Fitting a minibinder to an AhpC/TSA family protein

An aspartate in a surface loop marks this site on an AhpC/TSA family protein from Alphaproteobacteria. Its negatively charged side chain can accept hydrogen bonds and pair with positive groups.

Target sequence: MAVTSSTILNSQIAHDFMLPATNGKIYGLNDIALRKGFVIAFICNHCPYVKSIIEKLVVLDRDLADIDIGLACINSNDEIEYPEDSFDMMKKFVDEHSISFPYLRDQDQEVAKRYGAVCTPDFFGYNADRMLVYKGRLDASQKNNIHDAERELFNAMWEVAQSGNFTGVQNASIGCSIKWKKST

Starting binder, 93 residues: VHFDEDDDEDYDDYLAALREYLAASDRAYRRGDRGGSPAERRARRRLIRRLRRLLRRMEAAERRSRRAGDDEDADAYHRFYAVRLRLLRVLLQ

Predicted starting complex, target first:
Amino acid sequence: MAVTSSTILNSQIAHDFMLPATNGKIYGLNDIALRKGFVIAFICNHCPYVKSIIEKLVVLDRDLADIDIGLACINSNDEIEYPEDSFDMMKKFVDEHSISFPYLRDQDQEVAKRYGAVCTPDFFGYNADRMLVYKGRLDASQKNNIHDAERELFNAMWEVAQSGNFTGVQNASIGCSIKWKKST
Amino acid sequence: VHFDEDDDEDYDDYLAALREYLAASDRAYRRGDRGGSPAERRARRRLIRRLRRLLRRMEAAERRSRRAGDDEDADAYHRFYAVRLRLLRVLLQ
Repeated sequence: MAVTSSTILNSQIAHDFMLPATNGKIYGLNDIALRKGFVIAFICNHCPYVKSIIEKLVVLDRDLADIDIGLACINSNDEIEYPEDSFDMMKKFVDEHSISFPYLRDQDQEVAKRYGAVCTPDFFGYNADRMLVYKGRLDASQKNNIHDAERELFNAMWEVAQSGNFTGVQNASIGCSIKWKKST
Repeated sequence: VHFDEDDDEDYDDYLAALREYLAASDRAYRRGDRGGSPAERRARRRLIRRLRRLLRRMEAAERRSRRAGDDEDADAYHRFYAVRLRLLRVLLQ
């Protein structure tokens, strides 16, 4: 069942973490952030809402870097119930799509919980102060890519790179629910 | 406007205090100290002090620019002020 991400912000400040990436490195916010800010996206390997936009995320990474905004993606899904979301499958996903941005594993799901992520994809845009300034969709694409959609996330982060803020409309992201592990 | 984050000592001090607070907050969270550790509380107090000093300077710079009729500069200072004021409100909760 598709889930709509809330536009009501659960955290105003990005919280740091230490997560393993598919490239063998450990990433925290200092490794992701560029001079003007950064974007965190919660994704997975099998969600049709992610698959429809994954090539746009590769382009987004380069375009954000040009305006001093970093990008990293995090997979928080339960890999026991959903083996397609295993770390090994994340490495294959990176190779398949020629992903250049960091793709991180949130094994205990504490980062997703702390950020208030609910679906894949779920986007969180931060300025240089690590203040949340955008929580919304990439663009109007859902299960099907809209090739020439207005670049809502990029345009918001372009304004953030200029002024440190964004006050326009933030349309909620929609995607598959994050696959939570049962309590242990 | 000639506000340059790279050349502003108060902004650098604020960013250092912010990073220190976030690191302490994350360590407290990982340990289960959801109410905050002593280190987190100390870092939070330092951050609040640095942030208040920065905000006073930005507000004063906005006012000077308004008086001089330089509304573009005043608006730029206000935009920087407004987002950091939101952070201060969060920290004071």

That aspartate is the target's D129, and the binder approaches it with helices 1 and 3. All structures and binding effects here are model predictions, and experiments might show something different. Each variant makes one replacement in the parent, the best design so far.

We begin with L18→F in helix 1, where the binder's leucine rests against target D129. The variant should bind less tightly than the parent. It has no reliable pose, so we can only infer that the ring fits this space poorly.

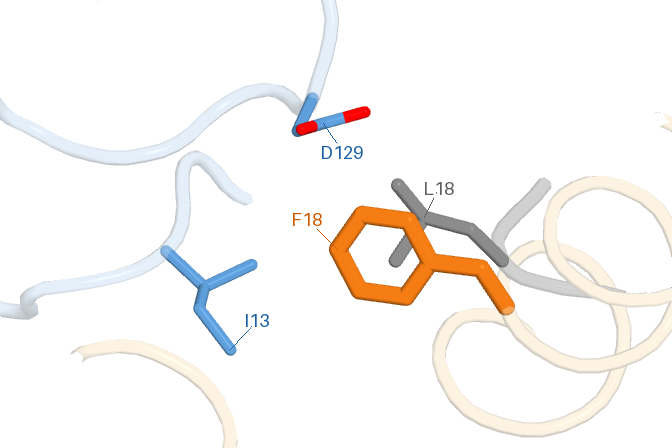
L18→F near target I13 and D129, with the old side chain gray, the new one orange and target residues blue. These views use one predicted model apiece and draw its polar contacts as dashes; only those that persist from model to model count as bonds in the text.

L91→M changes a helix 3 leucine with no steady target contact. When it is applied, predicted binding stays about the same. Methionine only grazes target I13, probably too lightly to matter.

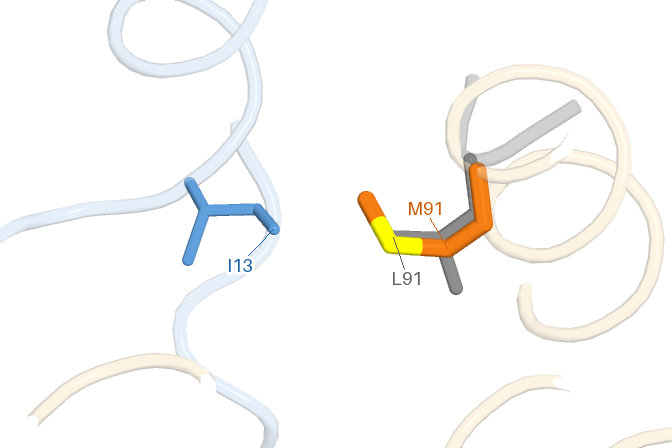
L91→M near target I13, with the old binder laid onto the new pose.

R84→H replaces a helix 3 arginine that forms a salt bridge with target D129. If this replacement were made, binding would probably be severely compromised. No dependable pose emerges. Histidine is shorter and mostly neutral, so it likely cannot maintain the charge pair.

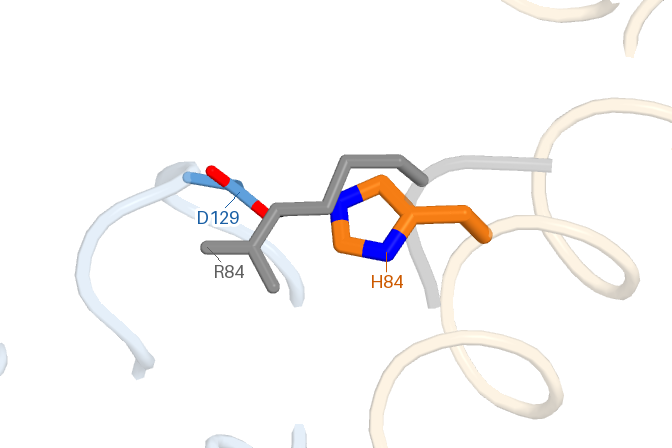
R84→H beside target D129.

D26→I alters a helix 1 aspartate that lies against target D16 and pairs with target R114. As a result, predicted affinity drops sharply. The variant's placement is uncertain, but a branched, hydrophobic side chain may sit badly among these charged neighbors.

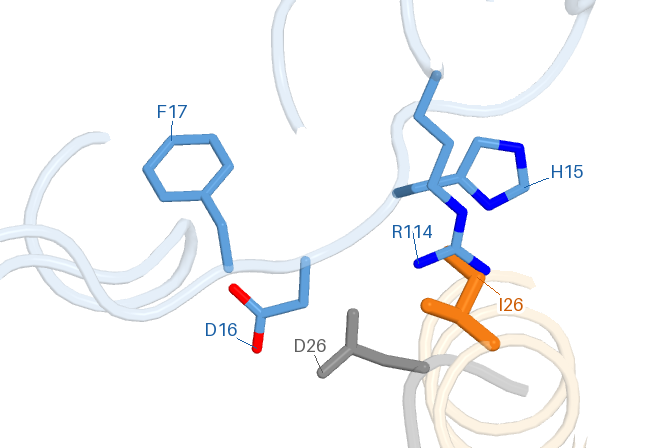
D26→I laid onto the parent's pose, with target H15, D16, F17 and R114.

L18→E returns to the leucine against target D129. After this replacement, the binder is expected to show a large loss in affinity, and it finds no convincing pose. Glutamate would bring negative charge close to D129. Taken with the phenylalanine result, this suggests a need for an uncharged side chain of moderate size.

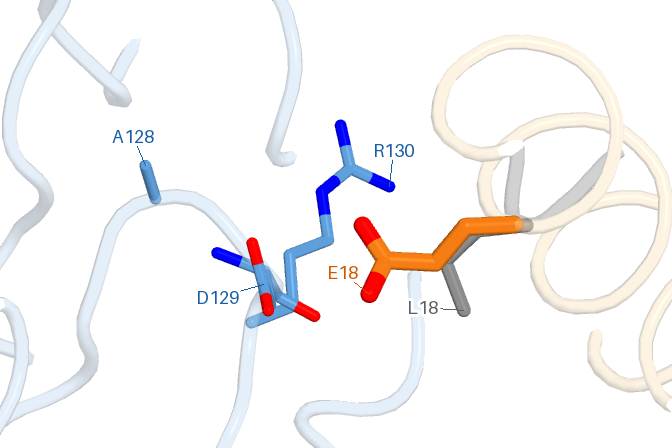
L18→E laid onto the parent's pose, with target A128, D129 and R130.

Y14→W replaces a helix 1 tyrosine that both presses on target D129 and hydrogen-bonds to it. The variant should bind far less tightly than the parent. Its pose is unresolved, though the larger indole plausibly cannot put a donor where the tyrosine hydroxyl sits.

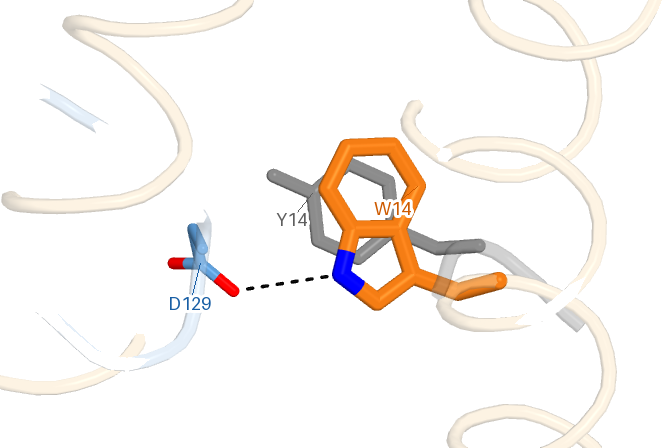
Y14→W beside target D129.

Y29→F removes the hydroxyl from a helix 1 tyrosine that hydrogen-bonds to target E110 and leans on target R114. With this applied, computed binding is essentially unchanged. The ring still meets R114, while the hydrogen bond and binder D26's salt bridge to R114 disappear. Neither bond appears essential.

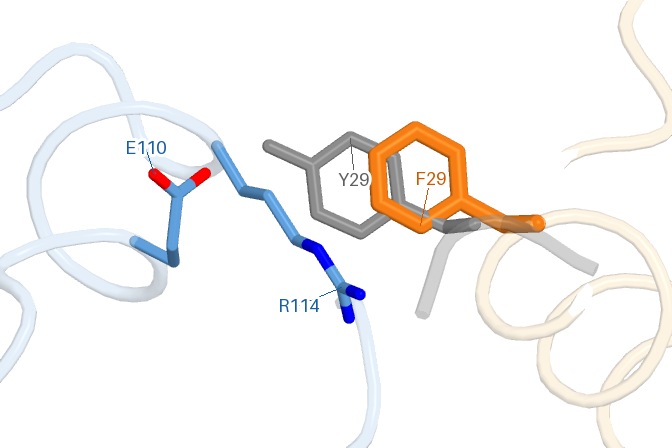
Y29→F with target E110 and R114.

D6→L changes a binder loop aspartate that just brushes target R35. If it were made, binding would probably be little affected. Leucine makes no lasting contact, which suggests a peripheral position.

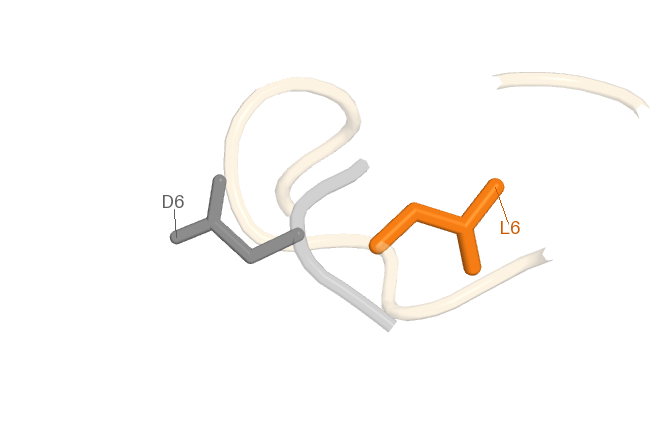
D6→L, with the old binder laid onto the new pose.

L15→R alters a helix 1 leucine in faint contact with target D129. Predicted affinity holds. The arginine finds no steady partner, and the binder loses Y11's hydrogen bond to D129 and D26's salt bridge to R114. Merely placing positive charge near D129 seems insufficient.

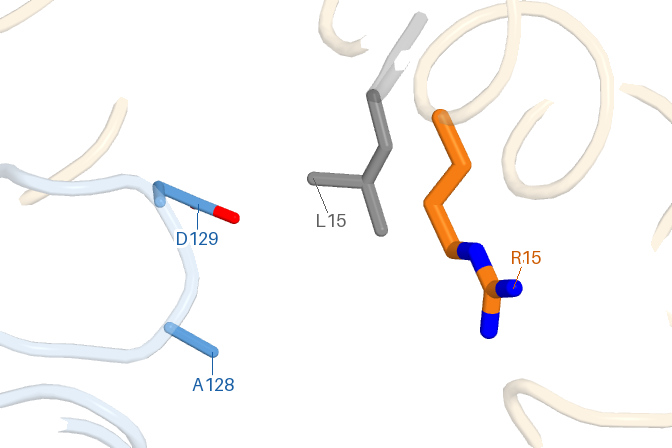
L15→R near target A128 and D129.

V83→R replaces a helix 3 valine that sits against target M131. Afterward, the binder shows a large predicted gain in affinity, and this variant becomes the parent. The arginine forms a salt bridge with target D129, hydrogen-bonds to the backbone of target S163 and lies against target G164. Its long reach and multiple donors likely let it join two parts of the site.

Elsewhere, binder L18 gains contact with target R130, binder R19 meets target N30, and binder S25 hydrogen-bonds to target R114. The binder's Y11, D26 and R86 lose their polar bonds to target D129, R114 and Q12, respectively.

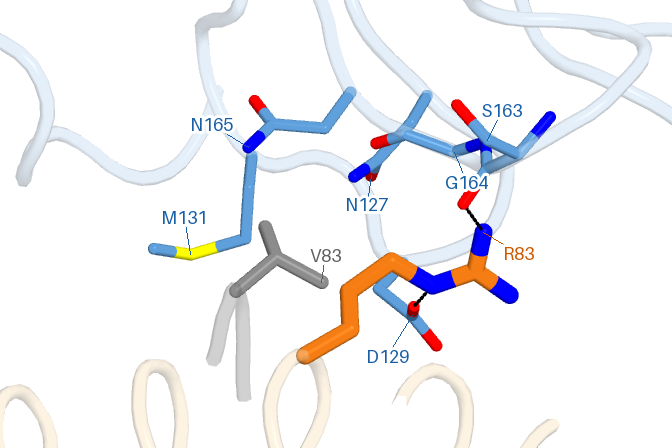
V83→R with target N127, D129, M131, S163, G164 and N165.

D26→F is made in this new parent, where the aspartate touches only target D16. The variant should bind much less tightly, and it lacks a trustworthy pose. There is no salt bridge left to lose here, so hydrophobic bulk is a likelier cause, as it may be for isoleucine.

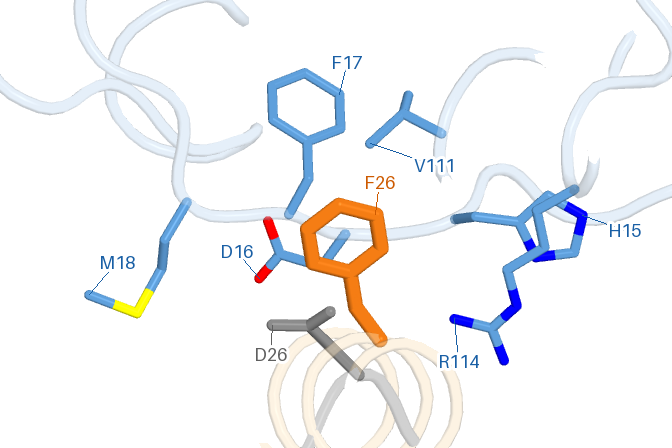
D26→F laid onto the parent's pose, with target H15, D16, F17, M18, V111 and R114.

Y14→A trims away the ring and hydroxyl that engage target D129. When this is applied, predicted binding weakens greatly and no clear pose remains. Since larger and smaller residues both fare badly, tyrosine's combination of shape and hydrogen bonding probably matters.

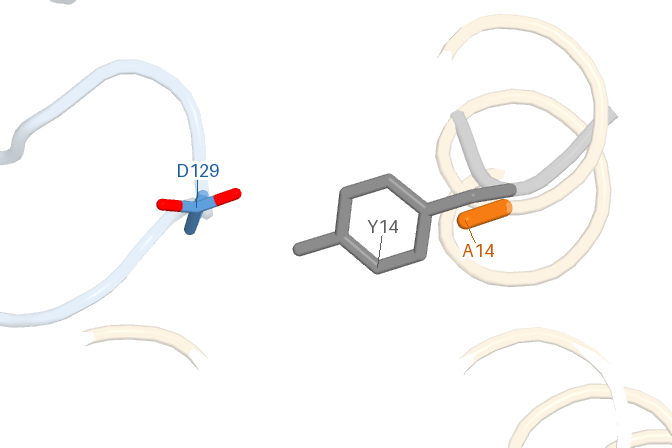
Y14→A laid onto the parent's pose, with target D129.

L87→V shortens a helix 3 leucine that contacts target I13 and M131. If this were made, binding would probably improve, so the variant becomes the parent, carrying V83→R + L87→V. Valine keeps M131 and trades I13 for D129. Binder V90 now meets M131 too, and binder D26 reaches target F17. The smaller side chain may let the helix settle more snugly.

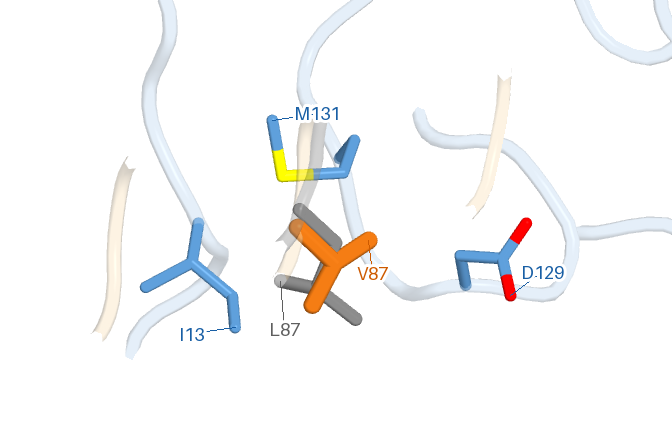
L87→V with target I13, D129 and M131.

D26→F is tried again in this parent, whose aspartate touches target D16 and F17. As a result, predicted affinity decreases. The ring keeps both contacts and adds target M18, and binder L91 reaches target I13, but binder S25 loses its hydrogen bond to target R114. The bulk may disturb neighboring interactions enough to outweigh the added packing.

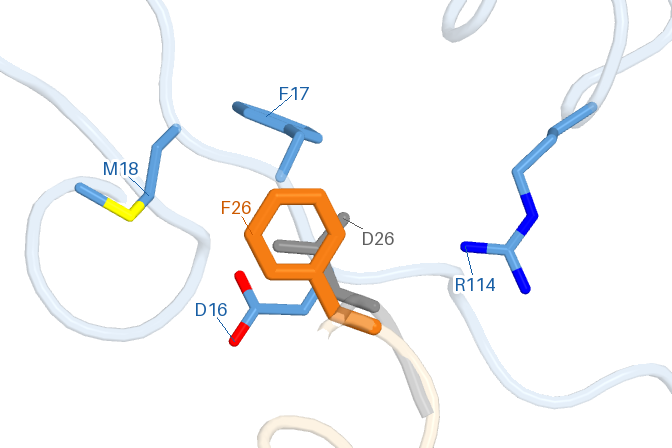
D26→F with target D16, F17, M18 and R114.

F80→Q replaces a helix 3 phenylalanine that makes no stable target contact. After this, the binder should roughly match the parent in affinity. Glutamine also stays clear of the target. Binder E5's salt bridge to target K36 and binder D26's contact with target F17 vanish, apparently at little cost.

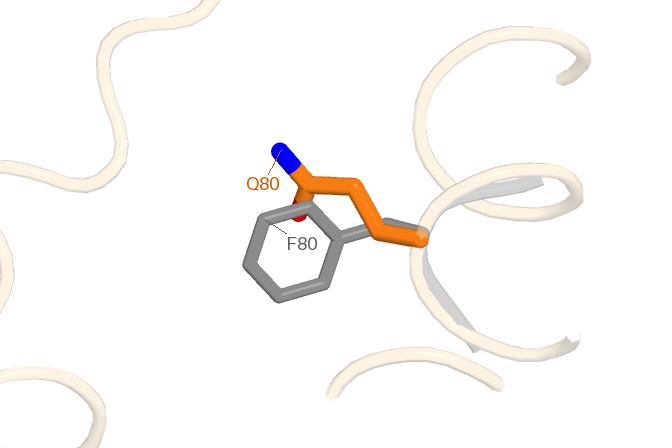
Close-up of F80→Q, with no target residue near enough to draw.

Y29→E replaces the tyrosine that now lies against target E110 and R114 and still hydrogen-bonds to E110. The variant should bind less tightly than the parent. Glutamate touches only R114. Binder D26 regains its salt bridge to R114 but leaves target F17, binder S25 loses its hydrogen bond, and binder L91 meets target I13. Because phenylalanine is tolerated here, the likely costs are the missing ring and negative charge near E110.

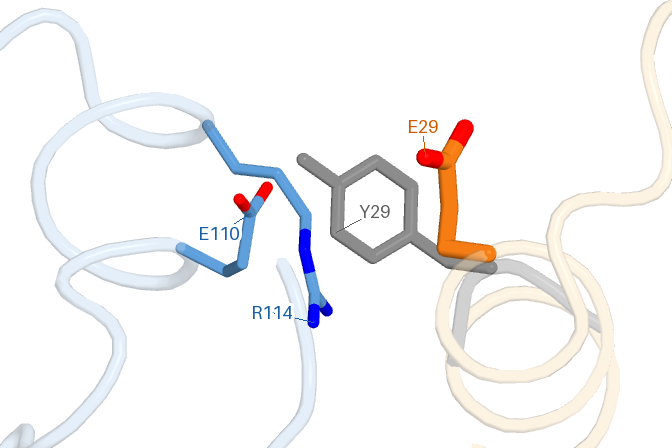
Y29→E with target E110 and R114.

The best design overall is V83→R + L87→V. It has a confidently modelled interface and is predicted to bind far better than the starting binder.

Final sequence: VHFDEDDDEDYDDYLAALREYLAASDRAYRRGDRGGSPAERRARRRLIRRLRRLLRRMEAAERRSRRAGDDEDADAYHRFYARRLRVLRVLLQ

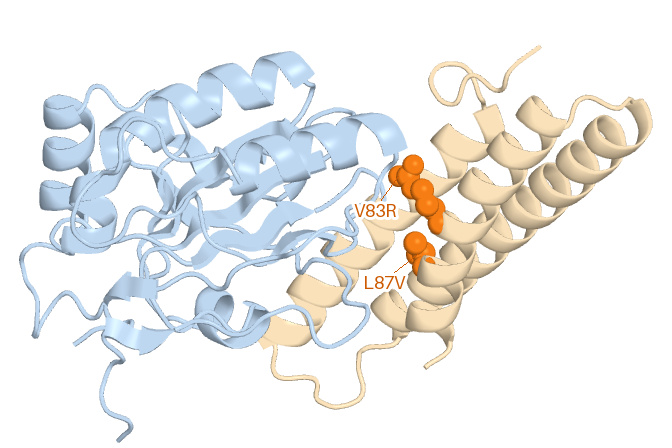
The final complex, with the target pale blue, the binder pale orange and the changed side chains as orange spheres.

The predictions favor a binder that surrounds target D129 with well-placed partners: tyrosine at 14, leucine at 18, and arginines at 83 and 84, with R83 also reaching the target backbone at S163. Against target M131 they favor a compact hydrophobic residue at 87, with valine ahead of leucine. Toward target D16 and R114, they favor keeping the small, polar aspartate at 26 and an aromatic ring at 29, whose hydroxyl is optional. Binder positions 6, 15, 80 and 91 tolerate the replacements tried. The changes to avoid are negative charge at 18 or 29, a ring at 18, hydrophobic bulk at 26, and giving up Y14 or R84.